User: The target is a bacterial DUF1499 domain-containing protein.

Target sequence: MPLLSLSGQRPTSLGLKKNQLTPCPNTPNCVCSQDPDPGHQIDPLTFEGTPKEAFAKLKTILADTGNAEIIQETRNYIYAEFTSGLMGFVDDVEFYLDNRAKVIQVRSASRLGKSDLGANKSRVKSIQKKLKKA

Starting nanobody: EVQLVESGGGLVQPGGSLRLSCAASGGTSSSYAMGWFRQAPGKEREFVAAIHWFRDYTAYADSVKGRFTISADNSKNTAYLQMNSLKPEDTAVYYCAKIHSVYSADWGQGTLVTVSS

Folding the sequences together gives this model.
Amino acid sequence: MPLLSLSGQRPTSLGLKKNQLTPCPNTPNCVCSQDPDPGHQIDPLTFEGTPKEAFAKLKTILADTGNAEIIQETRNYIYAEFTSGLMGFVDDVEFYLDNRAKVIQVRSASRLGKSDLGANKSRVKSIQKKLKKA
Amino acid sequence: EVQLVESGGGLVQPGGSLRLSCAASGGTSSSYAMGWFRQAPGKEREFVAAIHWFRDYTAYADSVKGRFTISADNSKNTAYLQMNSLKPEDTAVYYCAKIHSVYSADWGQGTLVTVSS
């Protein structure tokens, strides 16, 4: 029996609404490429080749990431849970393939707590590096 | 080796308050979490509260929400449990834990809290 798990409850607010990811709450543990607030903004993921090829590469990157689990997947949307560390904290990460802008819009947010010491931003930057090389 | 020393337990009347302290010493800590658990006679040890200062997050058992507050002083490697509005069912030995994972912790020896009705 576990002593303590800090995974929390999966949010019900995730998903695309009119081609937009949900804006971040007023906590520093969330970044979103479509957020109008500069305090939460991060560059979307960029890629070479077709959007379809890029999304397939993204799926492979996520599958190869040991602490990531894809929860939902459609032609233009992926939601993954990233379980961090020994305490089982979960960050909820969403990807929206924006065919018109030719980018992958991204939201990375900690499910619990108020601070992440930049972990969500670092995650997105790490995925960007892998997407360029894959 | 990590050593955890609880203090602040005692006898208190229903409705009263106590403040428990847990000082951690020794070892190298990669853990960002401390917690309080309790065990009443004849019952299994149960979770009371935890704090994770890296994530700025606190968690409480439903039975203590609104009455107990966990806090920590990182500079002193000390966690605190402020217990207000105490009830006879809060009577237990309270254990401090330095939590390393969902399955492992270092434990203190416990401090007894008795709430006499």

Reply: All structures, and every verdict on whether a mutation strengthens, weakens or preserves binding, are computed rather than measured.

User: Numbering the nanobody sequentially, what happens on mutating its arginine 55 to phenylalanine and serine 101 to glycine?

Reply: The pair is predicted to be damaging. In CDR2, Arg55 forms a salt bridge with target Asp91 and hydrogen bonds with target Ser84 and Ser110, which a phenylalanine ring cannot reproduce. In CDR3, Ser101 rests against target Leu86. The variant has no reliable placement, and either mutation could be responsible.

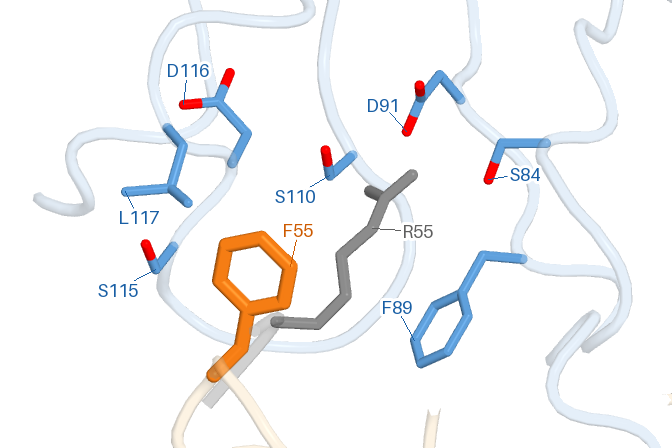
Arginine 55 to phenylalanine, overlaid on the parent pose near target Asp91 and Ser110, with the old side chain gray, the new orange and target residues blue. Each close-up shows one of several predicted models, with close polar atoms joined by dashes; the text goes by what most predictions agree on, which may be fewer bonds.

User: What about isoleucine 99 to arginine with serine 101 to asparagine?

Reply: This trial is also predicted to be damaging. The original CDR3 residues lie against target Met87 and Leu86, respectively. The new contacts are uncertain, but added charge and polarity may suit that greasy patch poorly.

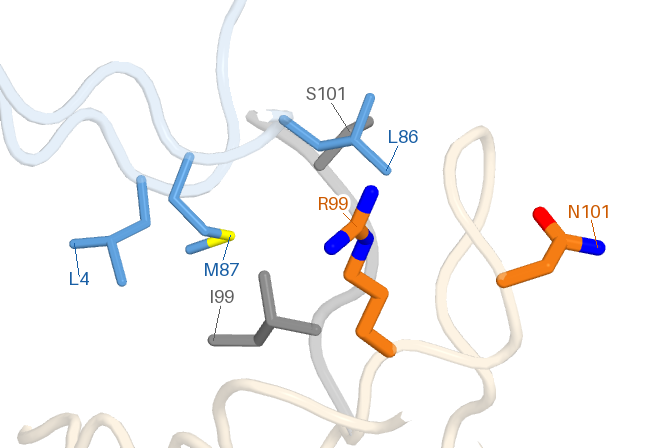
Isoleucine 99 to arginine and serine 101 to asparagine, overlaid on the parent pose near target Leu86 and Met87.

User: And tyrosine 57 to glutamine?

Reply: Glutamine is predicted to be damaging. Tyr57 in CDR2 nestles among target Leu6, Phe89, Leu112 and Gly113. A flexible amide probably cannot replace that broad ring, though its position is unresolved.

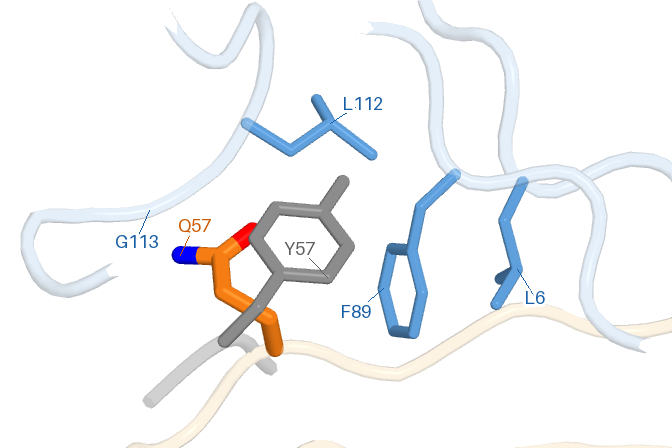
Tyrosine 57 to glutamine beside target Leu6, Phe89, Leu112 and Gly113.

User: How does arginine 55 to tyrosine fare with valine 102 to serine?

Reply: Together they are predicted to be damaging. Val102 in CDR3 touches target Leu4 and Met87 and makes backbone hydrogen bonds with target Leu3 and Leu86. No dependable arrangement emerges, but serine offers less nonpolar surface and tyrosine lacks arginine's charge.

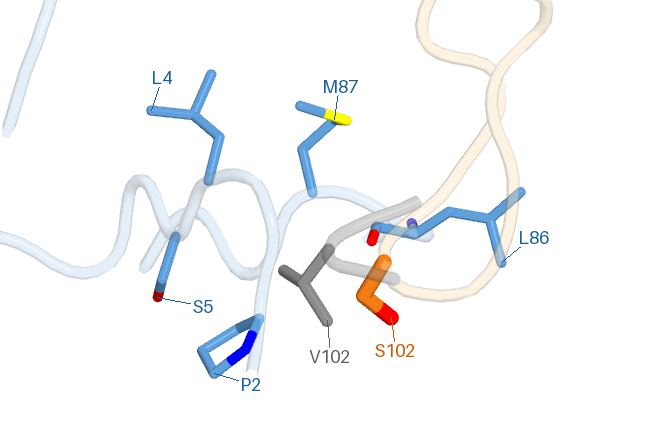
Valine 102 to serine, overlaid on the parent pose near target Leu4 and Met87.

User: What does phenylalanine 54 to serine do?

Reply: It is predicted to be tolerated, with no clear gain, so the parent sequence stays. Phe54 in CDR2 leans on target Leu117. That contact may be dispensable, although how the variant sits is uncertain.

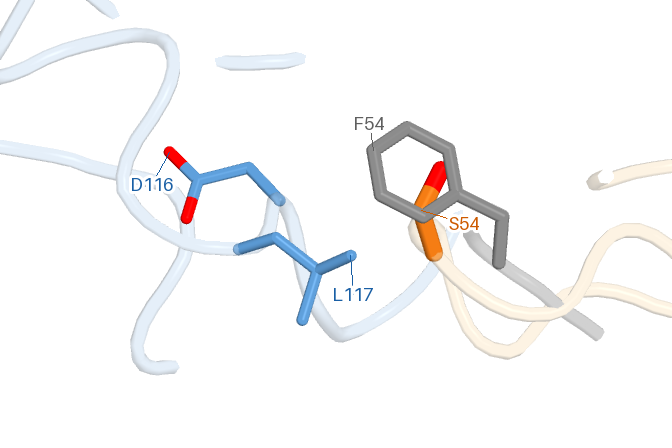
Phenylalanine 54 to serine beside target Asp116 and Leu117.

User: What about alanine 50 to valine with histidine 52 to aspartate?

Reply: This CDR2 pair is predicted to be advantageous and enters the parent sequence. Position 50 still only grazes target Leu4, and Asp52 meets target Phe89 as histidine did. Framework Phe47 loses its contact with target Leu4, so the contacts do not explain the gain.

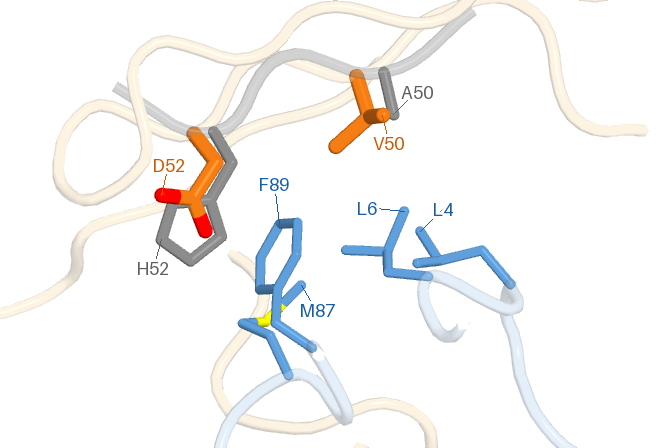
Alanine 50 to valine and histidine 52 to aspartate near target Leu4 and Phe89.

User: And valine 50 back to alanine, with threonine 58 to alanine?

Reply: That combination is predicted to be damaging. Val50 brushes target Leu4, while Thr58 in CDR2 has no lasting target contact. The variant cannot be placed reliably, and neither mutation can be singled out.

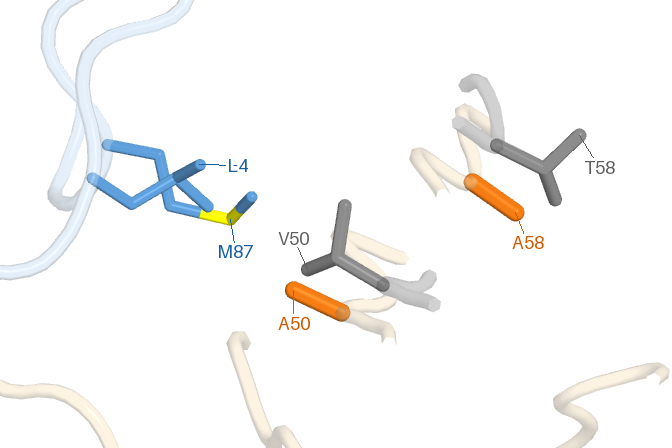
Valine 50 to alanine and threonine 58 to alanine, with target Leu4 and Met87.

User: How does tyrosine 57 to serine fare?

Reply: Serine is predicted to be severely damaging. Its contacts are unresolved, but it is much too small to span target Leu6, Phe89 and Leu112. As with glutamine, losing the ring is the likely cost.

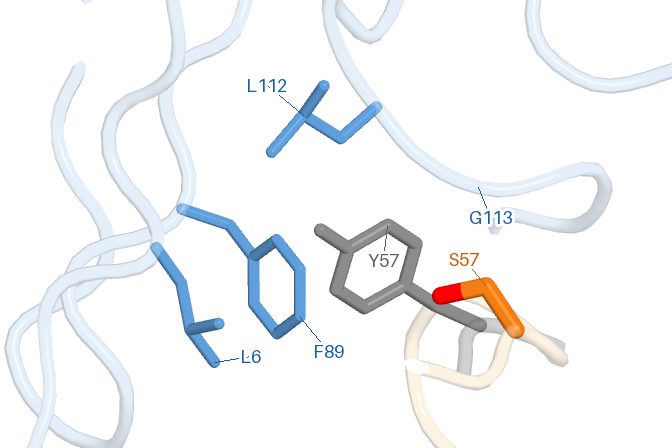
Tyrosine 57 to serine, overlaid on the parent pose near target Leu6, Phe89 and Leu112.

User: What follows from aspartate 52 to methionine with arginine 55 to histidine?

Reply: These are predicted to be very damaging. Both parent residues touch target Phe89, and Arg55 pairs with target Asp91. The new geometry is unclear, but histidine, shorter and mostly neutral, probably cannot keep that salt bridge.

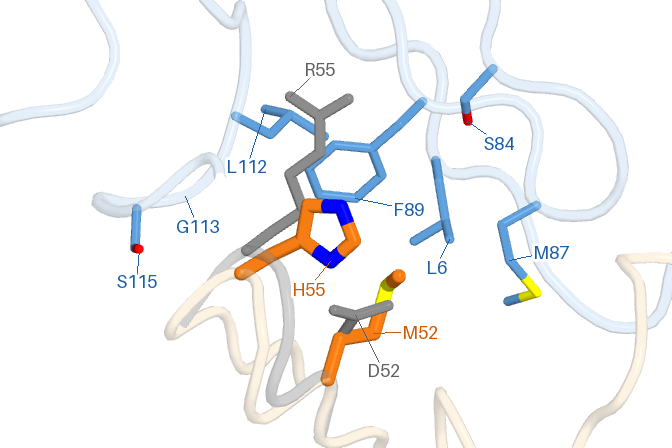
Aspartate 52 to methionine and arginine 55 to histidine near target Met87, Phe89 and Ser115.

User: And serine 104 to leucine?

Reply: Leucine is predicted to be tolerated, but is not carried forward. Either residue at this CDR3 position only skims target Leu3, so the extra nonpolar surface apparently goes unused.

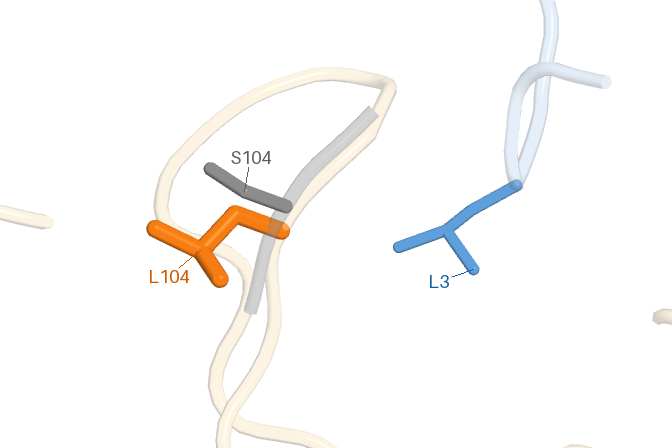
Serine 104 to leucine beside target Leu3.

User: What about arginine 55 to phenylalanine alone?

Reply: By itself it is predicted to be severely damaging. No trustworthy placement emerges, but this trial isolates Arg55, suggesting that its bonds to target Asp91 and Ser110 matter more than any packing a ring could offer.

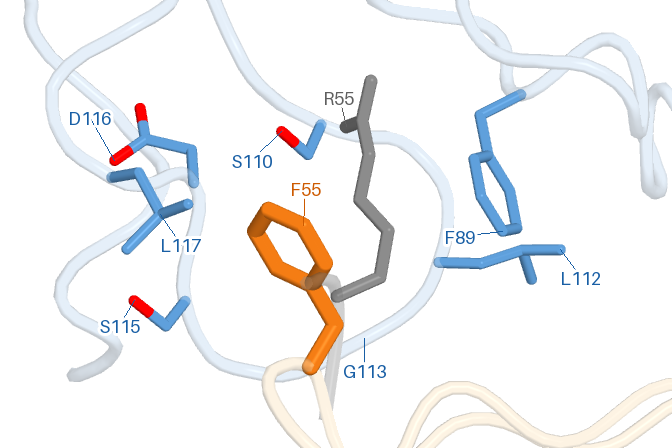
Arginine 55 to phenylalanine near target Phe89, Ser110 and Ser115.

User: What comes of tyrosine 32 to arginine with aspartate 56 to glutamate?

Reply: The pair is predicted to be strongly advantageous and joins the parent sequence. In CDR1, Tyr32 grazes target Leu86, whereas Arg32 finds no steady partner. In CDR2, the longer Glu56 shifts contact from target Lys114 to Ser115. Nanobody Phe47 and Ile99 also gain contact with target Leu4, perhaps reflecting better overall seating, though neither mutation can take sole credit.

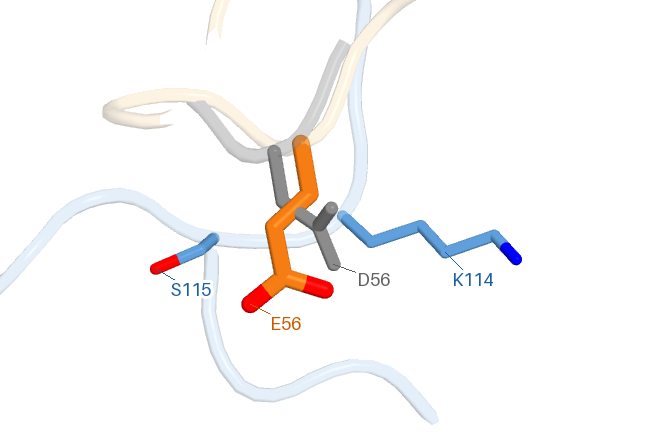
Aspartate 56 to glutamate beside target Lys114 and Ser115.

User: And histidine 100 to valine with valine 102 to tryptophan?

Reply: This trial is predicted to be highly damaging. His100 in CDR3 only brushes target Leu86 and Met87, while Val102 fits against target Pro2 and Met87. Tryptophan may crowd that site, though the variant's arrangement is uncertain.

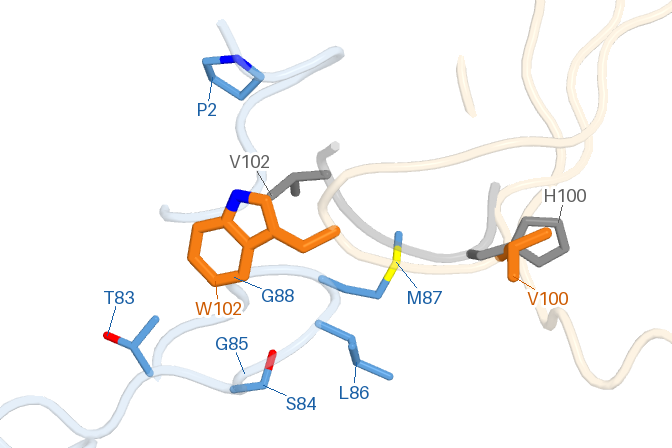
Histidine 100 to valine and valine 102 to tryptophan, overlaid on the parent pose near target Pro2, Leu86 and Met87.

User: What does valine 102 to tyrosine do?

Reply: Tyrosine is predicted to be very damaging too. Its contacts cannot be assigned, but a bulky ring plausibly pushes the nanobody backbone away from its hydrogen-bond partners, target Leu3 and Leu86.

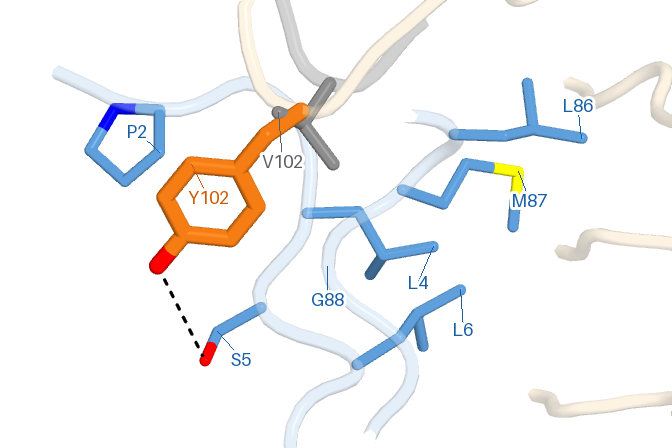
Valine 102 to tyrosine near target Pro2, Leu4, Leu86 and Met87.

User: How about alanine 59 to glycine?

Reply: Glycine is predicted to be advantageous and is kept in the parent sequence. Neither residue at this CDR2 position steadily touches the target. However, nanobody Glu56 gains a backbone hydrogen bond with target Lys114, and nanobody Val102 gains contact with target Leu4. Added flexibility may help the loops settle.

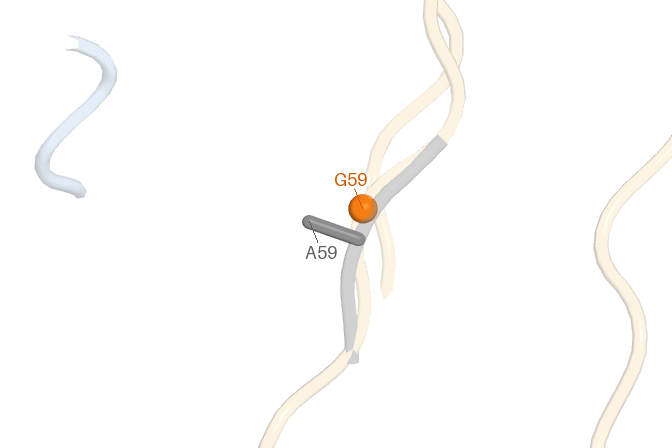
Alanine 59 to glycine, with no target residue close enough to draw.

User: And aspartate 52 to phenylalanine with arginine 55 to lysine?

Reply: Together they are predicted to be severely damaging. Phe52 adds contacts with target Leu6 and Met87, while nanobody Tyr57 and Arg32, respectively, lose theirs with those residues, suggesting displacement. Lys55 keeps the backbone bonds to target Lys114 and Ser115 but, despite its charge, loses target Asp91 and Ser110. Nanobody Glu56 also loses its backbone bond. Either mutation could contribute.

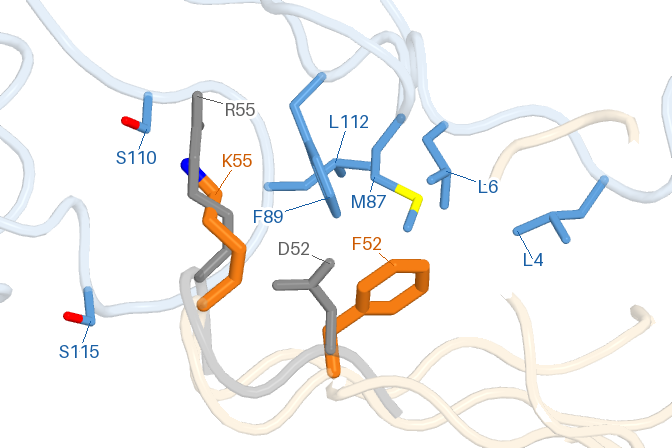
Aspartate 52 to phenylalanine and arginine 55 to lysine near target Leu6, Met87, Phe89 and Ser110.

User: What about arginine 55 to phenylalanine with valine 102 to proline?

Reply: This combination is predicted to be highly damaging. Phe55 lies against target Phe89 and Asp116 but forfeits the bonds to target Asp91 and Ser110. Pro102, lacking an amide hydrogen, keeps the backbone bond to target Leu3 but loses that to Leu86, along with packing against target Pro2 and Leu4. Nanobody Ser101 also parts from target Leu86.

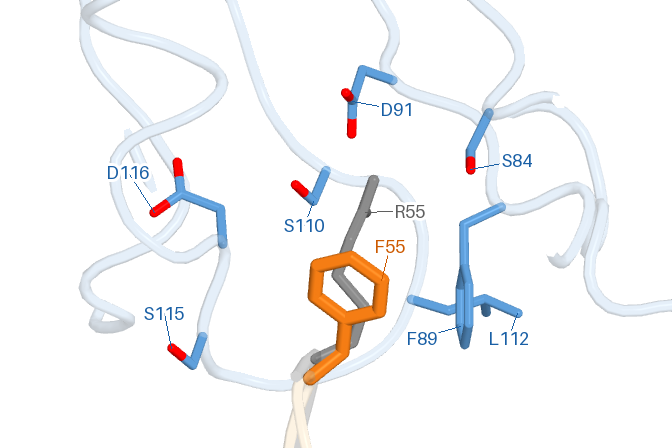
Arginine 55 to phenylalanine among target Phe89, Asp91, Ser110 and Asp116.

User: Which design is best overall, and what does this target want?

Reply: The best carries tyrosine 32 to arginine, alanine 50 to valine, histidine 52 to aspartate, aspartate 56 to glutamate and alanine 59 to glycine. It is predicted to be far better than the start, with a confidently modelled interface.

Final sequence: EVQLVESGGGLVQPGGSLRLSCAASGGTSSSRAMGWFRQAPGKEREFVAVIDWFREYTGYADSVKGRFTISADNSKNTAYLQMNSLKPEDTAVYYCAKIHSVYSADWGQGTLVTVSS

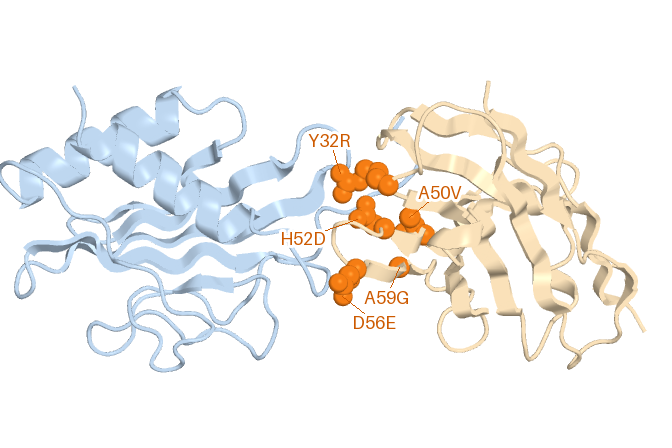
The final complex, with the target pale blue, the nanobody pale orange and mutated side chains as orange spheres.

The predictions favor three nanobody anchors: arginine at 55 to reach target Asp91 and Ser110, tyrosine's ring at 57 to cover target Leu6, Phe89 and Leu112, and compact, nonpolar valine at 102, its backbone bonded to target Leu3 and Leu86. Around them, nanobody Phe37, Phe47, Ile99, Tyr103 and Trp107 supply hydrophobic packing against the target's N-terminal residues and Met87.

They also favor glycine at 59 and, as pairs, Val50 with Asp52 and Arg32 with Glu56, while positions 54 and 104 appear more forgiving. They disfavor replacing Arg55, putting smaller polar residues at 57 or placing bulky rings at 102. Serine or proline at 102 and charge at 99 also look unfavorable, though that evidence comes only from paired mutations.